How does a small helical protein grip a surface made mostly of loops? At this site on pseudoazurin, a copper-containing electron carrier from Alphaproteobacteria, exposed nonpolar side chains lie close to lysine and arginine. A binder has to cover the greasy parts without stranding a charge away from water.

Here is the target: MFKTVSAALVAMLVFAGQASAADHVVEMLNRGSNGQPMQFEPAFLKIEPGDTVTFKSVQPGHNVISIDGMMPDGAKPFKSQVSKDFTITFERSGVYGYKCLPHYGMGMVGVIQVGDDTSNLEAAKGVRAPGRAGALFKELFGQVSG

And here is our starting minibinder, 75 residues long: PYFDEEEFAKFNFNDEEIEEMLEDNREDREELRRELEELDSGDDNDDDEYDAREMLEELQEAKEFLEAYRRRKNQ

Predicted structure:
Amino acid sequence: MFKTVSAALVAMLVFAGQASAADHVVEMLNRGSNGQPMQFEPAFLKIEPGDTVTFKSVQPGHNVISIDGMMPDGAKPFKSQVSKDFTITFERSGVYGYKCLPHYGMGMVGVIQVGDDTSNLEAAKGVRAPGRAGALFKELFGQVSG
Amino acid sequence: PYFDEEEFAKFNFNDEEIEEMLEDNREDREELRRELEELDSGDDNDDDEYDAREMLEELQEAKEFLEAYRRRKNQ
Repeated sequence: MFKTVSAALVAMLVFAGQASAADHVVEMLNRGSNGQPMQFEPAFLKIEPGDTVTFKSVQPGHNVISIDGMMPDGAKPFKSQVSKDFTITFERSGVYGYKCLPHYGMGMVGVIQVGDDTSNLEAAKGVRAPGRAGALFKELFGQVSG
Repeated sequence: PYFDEEEFAKFNFNDEEIEEMLEDNREDREELRRELEELDSGDDNDDDEYDAREMLEELQEAKEFLEAYRRRKNQ
């Protein structure tokens, strides 16, 4: 009669400093799952400060650019190269509006809410957007909570 | 690449909306041209210069599409 159950050493490595940060993916698509052309998917994303977002180039011809006036004060603008994956860490809480440069008027836009400080929301809503982008931003900003 | 005209027409943009898209396009092209001038005066940034030129080409194609669409819509 012998027990061989001594090998249950569960080496749980707890990474306290990094365990709370999450990685998110936004796809850059010629056509979204909603049937609409030229989409970021998901187009609305709520994350926490310190999280990363990877904009994944699923089809070529897209980039991601932050929109002046649709960022909290002091946030660093961002711009990706065309047809390339782009990863950014969001440190400052606020509402971030962004576009694909050549497809902006077609409504290739998105919104990221970072944390619960939405004090820049009204300013972001005040930024004019061309073509279809204006109506889509109205819908996306409507999803902002806090 | 820019948009198929048949699908674009389904949005039924009016002349003011198309002009807003063209104005935004022009401002973006002006910004990229200034960026290219800065790259030419600095260190070799082949990847950055290539990307800026590629994006300028994309915006030029979008501009030409919008202008052609507006001409045909107004016939």

Every structure and binding effect we discuss is a computed estimate that experiments would have to confirm.

In the starting model, the binder's early aromatic residues gather around target Pro37 and Met106. Its second helix runs past target Pro130, and its third lies over Val82, Leu101 and Pro102. This is our current lead.

We begin with leucine in place of both Pro1 and Met21. Were the binder to take these on, the predicted result would be a loss of binding. Pro1 only grazes target Pro60, while Met21 rests against target Gly105 and Gly131. Branched leucine may follow that surface less well than flexible methionine, but the variant has no reliable pose, so we cannot check.

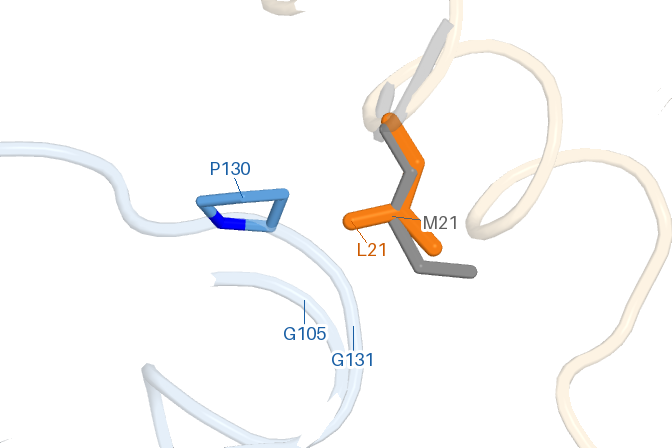
Leucine in place of Met21, overlaid on the starting pose near target Gly105, Pro130 and Gly131, with the old side chain gray, the new one orange and target residues blue. Throughout, dashed lines are the polar contacts of just the one model drawn; a bond that most other predictions lack is treated as absent in the text.

With leucine in place of Tyr2 and glutamate in place of Asp51, predicted affinity falls relative to the current lead. Tyr2 lies against target His103, and Asp51 touches target Gln81 and hydrogen-bonds to the backbone of Val82. One replacement removes a ring and the other lengthens a hydrogen-bonding side chain. Either could matter, and the model offers no trustworthy arrangement to inspect.

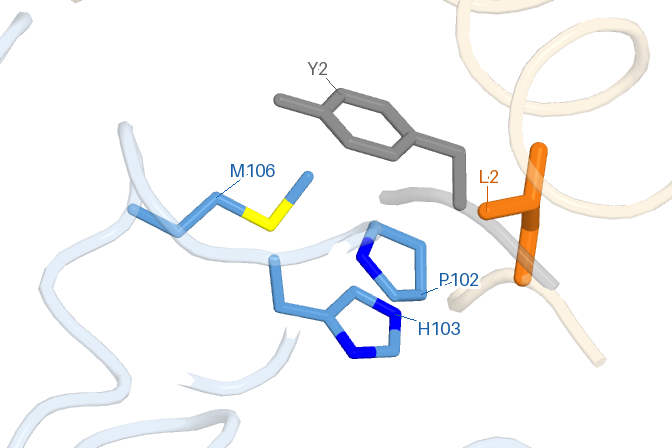
Leucine in place of Tyr2, with target Pro102, His103 and Met106.

Next come isoleucine in place of Phe13 and phenylalanine in place of Met55, and the computed affinity declines. Phe13 covers target Gly131 and Arg132, while Met55 nestles among target Asn63, Val82, Leu101 and Pro102. A rigid ring might fit poorly there, though the new placement is uncertain and the lost ring at 13 could equally be responsible.

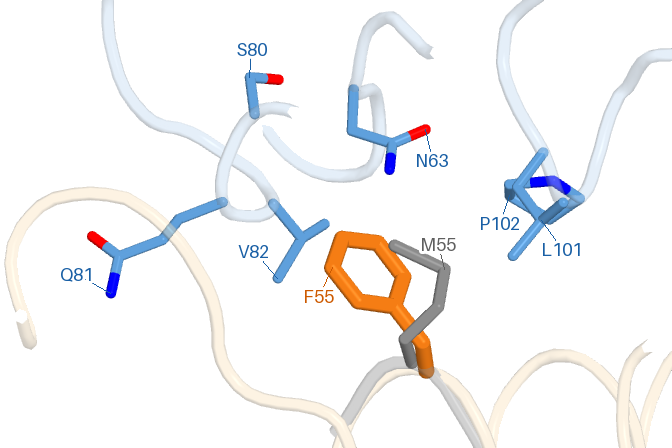
Phenylalanine in place of Met55, overlaid on the starting pose near target Asn63, Val82, Leu101 and Pro102.

We evaluate tyrosine in place of Glu35 with leucine in place of Glu54, and the pair hurts predicted binding. Glu35 forms a salt bridge with target Lys79, which neutral tyrosine cannot reproduce, and Glu54 leans on target Val82. No dependable pose emerges to show what leucine does there.

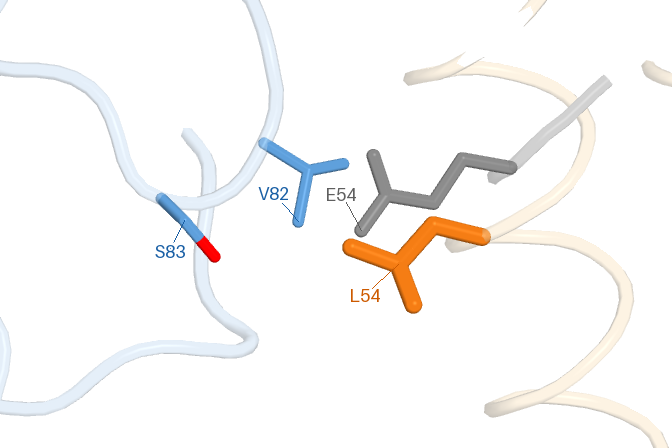
Leucine in place of Glu54, with target Val82 and Ser83.

Once it adopts glutamine in place of Glu7 and glycine in place of Glu58, the binder is expected to hold the target more loosely. Glu7 pairs with target Arg31, and Glu58 sits against target Pro102. Glutamine gives up the charge, while glycine gives up the side chain and tends to destabilize helices. Both are plausible costs, but the docking is too doubtful to separate them.

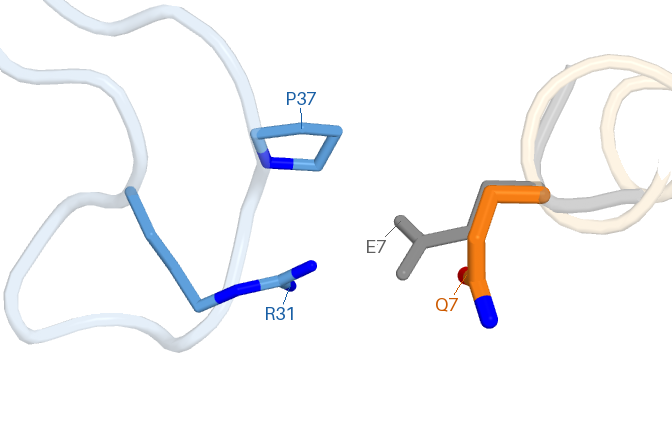
Glutamine in place of Glu7, overlaid on the starting pose near target Arg31 and Pro37.

The design with tyrosine in place of Phe13 and leucine in place of Glu20 is predicted to perform worse than the current lead. Glu20 both pairs with target Arg128 and touches Pro130, and leucine could preserve only the nonpolar part of that role. Tyrosine adds a hydroxyl to the ring beside target Arg132. Where either ends up is unresolved.

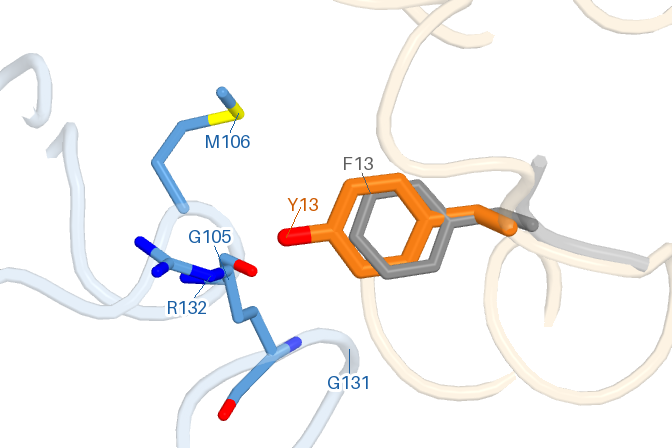
Tyrosine in place of Phe13, overlaid on the starting pose near target Gly105, Met106, Gly131 and Arg132.

Were the binder to take glutamine in place of both Glu35 and Asp51, we would expect weaker binding. The salt bridge to target Lys79 is again forfeited, and the side chain that meets the backbone of target Val82 again grows longer. Both remain suspects, since the model cannot place this variant with confidence.

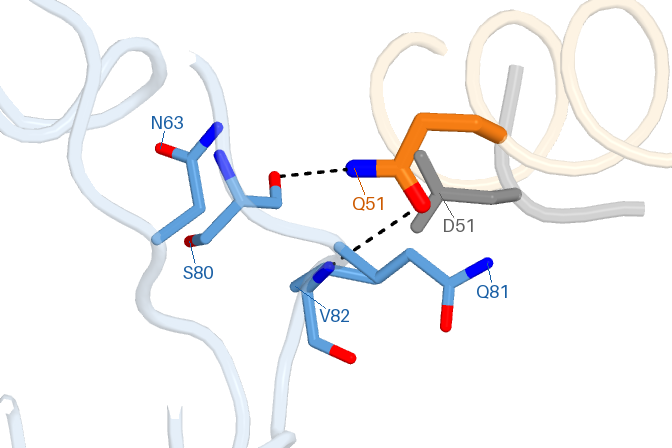
Glutamine in place of Asp51, with target Asn63, Ser80, Gln81 and Val82.

For phenylalanine in place of Leu59, computed affinity drops below that of the current lead. Leu59 fits against target Leu101 and Pro102. This replacement comes alone, so the cost belongs to it. Perhaps the ring is too bulky, although we have no convincing pose to confirm that. The starting design remains the current lead.

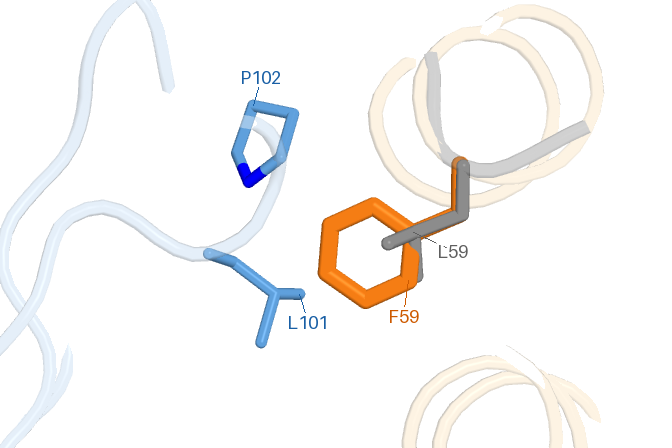
Phenylalanine in place of Leu59, overlaid on the starting pose near target Leu101 and Pro102.

With isoleucine in place of Glu58, predicted affinity improves greatly. Where glutamate touches target Pro102, isoleucine reaches both Pro102 and Val82. The likely reason is that a hydrocarbon now covers a nonpolar patch without bringing along a carboxylate that prefers water.

Elsewhere, the binder's Tyr2 gains contact with target Gly61 and a backbone hydrogen bond to His103. Some packing is lost, including binder Phe3 on target Met38, and binder Glu31 approaches the like charge of target Asp68. This design becomes the current lead, and Ile58 is carried forward.

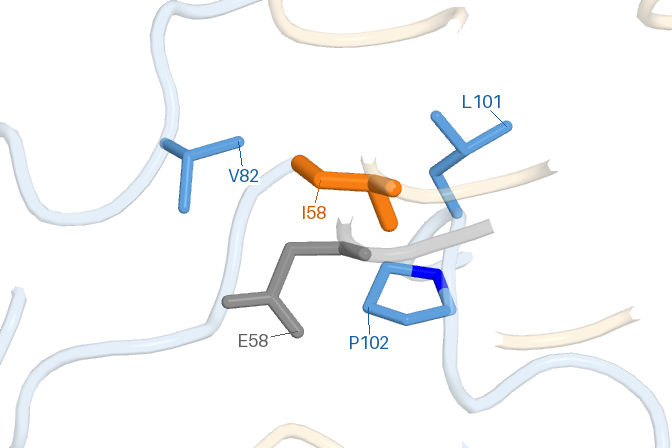
Isoleucine in place of Glu58, with target Val82, Leu101 and Pro102.

Now we test histidine in place of Asp24, which badly hurts predicted binding. In the current lead, this small acid tucks against target Tyr104 and Pro130. A larger, mostly neutral ring may crowd that spot or lose a useful charge. The variant finds no credible pose, so the mechanism stays open, and we keep Asp24.

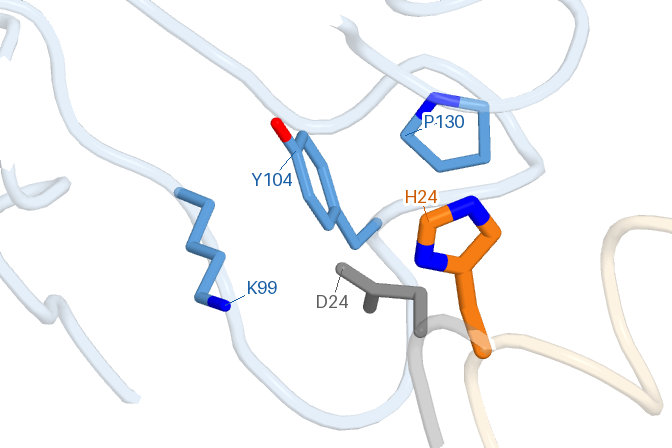
Histidine in place of Asp24, with target Lys99, Tyr104 and Pro130.

Given tyrosine in place of Phe8 and valine in place of Ala62, the binder is predicted to bind more tightly. Phe8 touches target Met106, whereas Tyr8 makes no lasting target contact. Position 62 goes the other way, with valine reaching Met106 where alanine holds nothing steadily.

The pose also shifts. Binder Phe3 regains target Met38, Tyr2 loses its recent gains, and Lys10 hydrogen-bonds to the backbone of target Gly35, though near the like charge of Arg31. Valine against methionine is a natural nonpolar match, but neither replacement is tested alone, so the credit goes to the pair. Both enter the current lead.

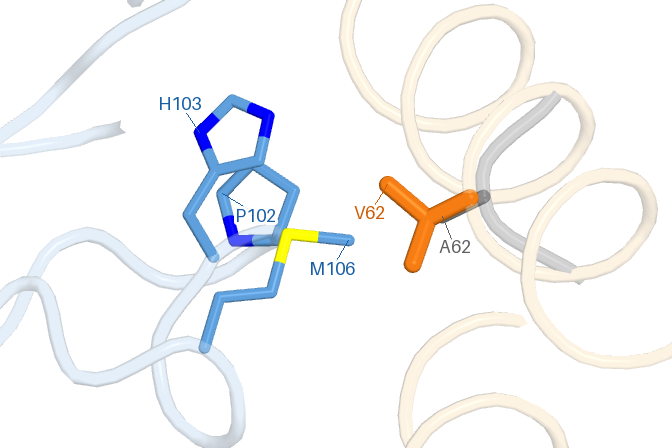
Valine in place of Ala62, with the old binder overlaid on the new pose near target Pro102, His103 and Met106.

The form with valine in place of Phe11 and glutamate in place of Asp48 performs on a par with the current lead in the predictions. Phe11 spans target Pro37 and Met106, while valine keeps Pro37 and trades Met106 for Arg132. Either acid at 48 merely brushes target Gln81. Binder Tyr8 now reaches Pro37, perhaps making up for the smaller side chain. Neither replacement is kept.

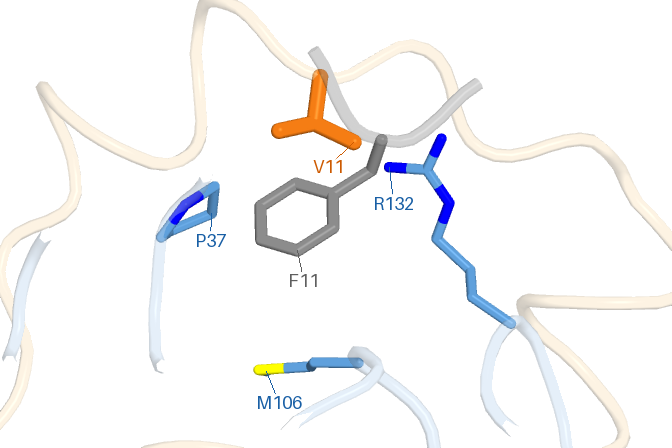
Valine in place of Phe11, with target Pro37, Met106 and Arg132.

Were the binder to take only glutamate in place of Asp48, predicted binding would be essentially unchanged. Aspartate's faint touch on target Gln81 gives way to no persistent contact. The charge is the same and the position is peripheral, so there seems little to gain or lose.

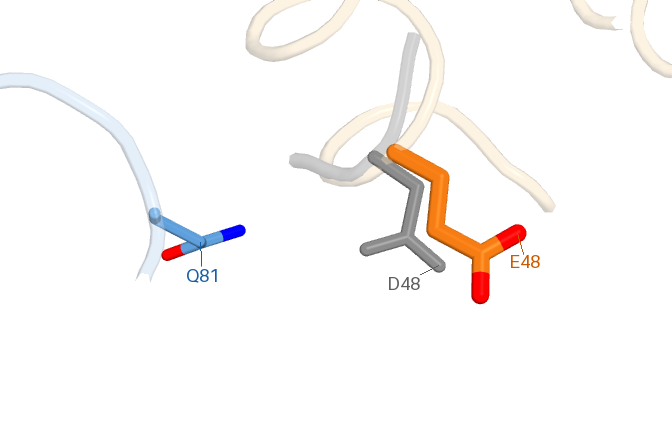
Glutamate in place of Asp48, with target Gln81.

For glutamate in place of Asp48 together with asparagine in place of Asp51, computed affinity stays level. Glu48 again has no steady target partner. Asn51 retains the contact with target Gln81 and the hydrogen bond to the Val82 backbone, and it also packs against Val82. Asparagine is about the size of aspartate, so reach may matter more here than charge.

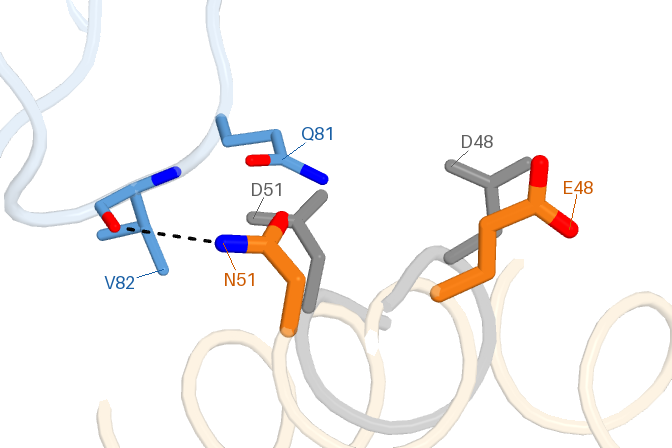
Asparagine in place of Asp51 and glutamate in place of Asp48, with target Gln81 and Val82.

With tyrosine in place of Phe11, predicted affinity holds steady. The ring stays on target Pro37 but leaves Met106, which binder Met21 now touches. Binder Glu17 gains a salt bridge to target Arg132, while Lys10 loses its hydrogen bond to target Gly35. These exchanges appear to cancel.

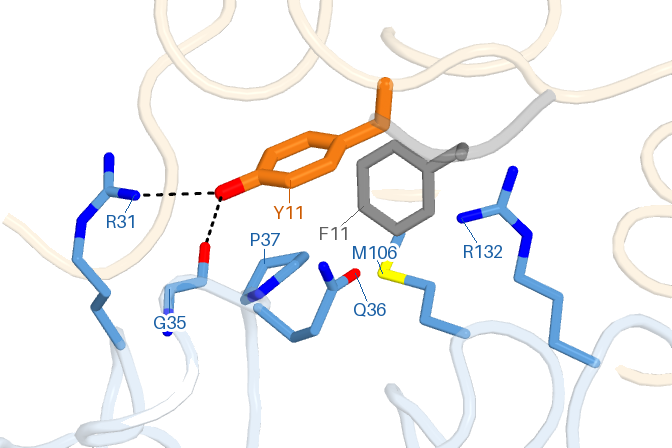
Tyrosine in place of Phe11, with target Arg31, Pro37, Met106 and Arg132.

We evaluate glycine in place of Asp43 with asparagine in place of Asp51, and they neither help nor hurt computed binding. Position 43 lies in a binder loop and has no stable target contact in either form. Asn51 again preserves the hydrogen bond to the backbone of target Val82, supporting the idea that a short polar group is enough.

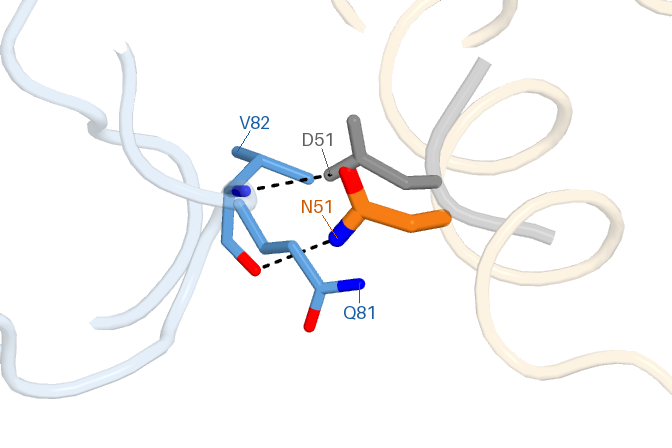
Asparagine in place of Asp51, with target Gln81 and Val82.

Once it has isoleucine in place of Phe11 and leucine in place of Met55, the binder is expected to bind much as before. Ile11, like valine, touches target Pro37 and Arg132 and lets go of Met106. Leu55 keeps target Val82 and Pro102 but gives up Asn63 and Leu101. The binder's Leu59 picks up Leu101, which may explain why the shorter side chain is tolerated.

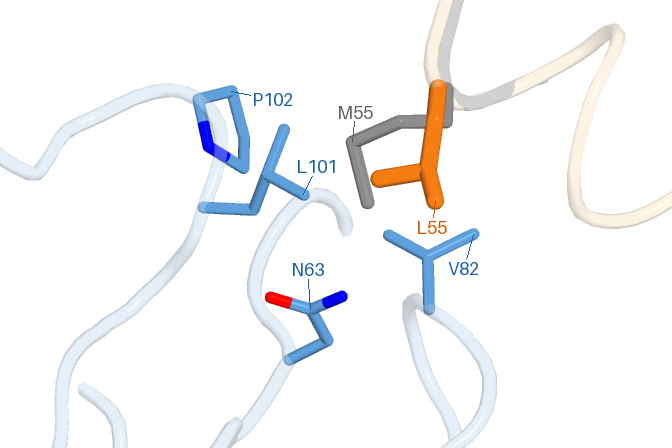
Leucine in place of Met55, with target Asn63, Val82, Leu101 and Pro102.

The design with isoleucine in place of Glu54 and leucine in place of Lys73 is predicted to match the current lead. Glu54 packs against target Val82 and hydrogen-bonds to Ser83, and isoleucine keeps only the packing. Neither residue at 73 engages the target steadily. Since glutamate has a polar partner here, trading it for hydrocarbon may offer no net benefit. The current lead stands.

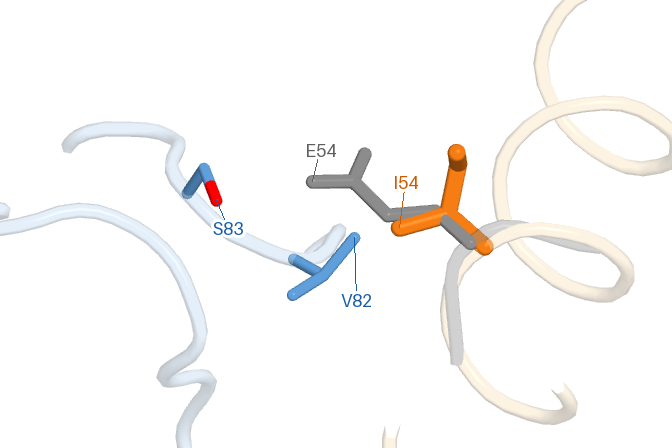
Isoleucine in place of Glu54, with target Val82 and Ser83.

The best design overall therefore carries tyrosine in place of Phe8, isoleucine in place of Glu58 and valine in place of Ala62. Its predicted binding is far better than that of the start, and its interface is modelled with confidence.

Here is its sequence: PYFDEEEYAKFNFNDEEIEEMLEDNREDREELRRELEELDSGDDNDDDEYDAREMLEILQEVKEFLEAYRRRKNQ

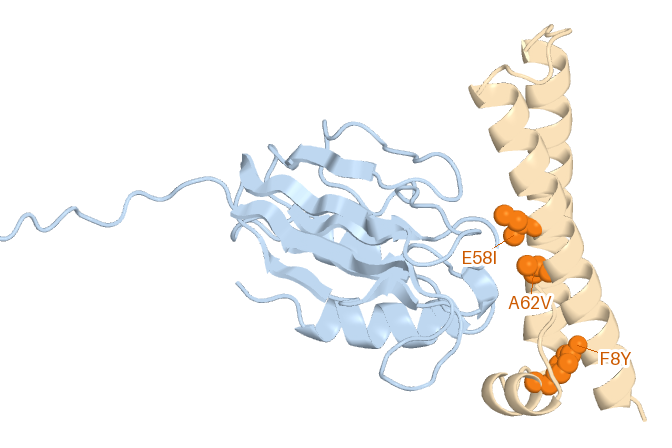
The whole final complex, with the target pale blue, the binder pale orange and the side chains that differ from the start as orange spheres.

So what does this target want? The predictions favor nonpolar cover from the binder's third helix over target Val82, Pro102 and Met106. The clearest preference is for isoleucine at binder position 58, which finally rests on target Gly61 and Pro102. Around it, they favor methionine or leucine at 55, leucine at 59, and valine at 62 in company with Tyr8. Binder Phe3, Phe11, Phe13 and Phe65 complete the cover on target Met106, although position 11 also accepts valine, isoleucine or tyrosine.

Among the binder's polar positions, the predictions favor aspartate at 24 and a short hydrogen-bonding side chain, aspartate or asparagine, at 51. They also lean toward keeping Glu7 and Glu35 opposite target Arg31 and Lys79, though those were only ever changed in pairs. Binder positions 43, 48 and 73 appear to offer little.

What they disfavor most clearly is histidine at 24 and phenylalanine at 59, with a more tentative warning against a ring at 55. The predictions favor compact hydrocarbon on the target's nonpolar patch, with polar groups kept where they have partners.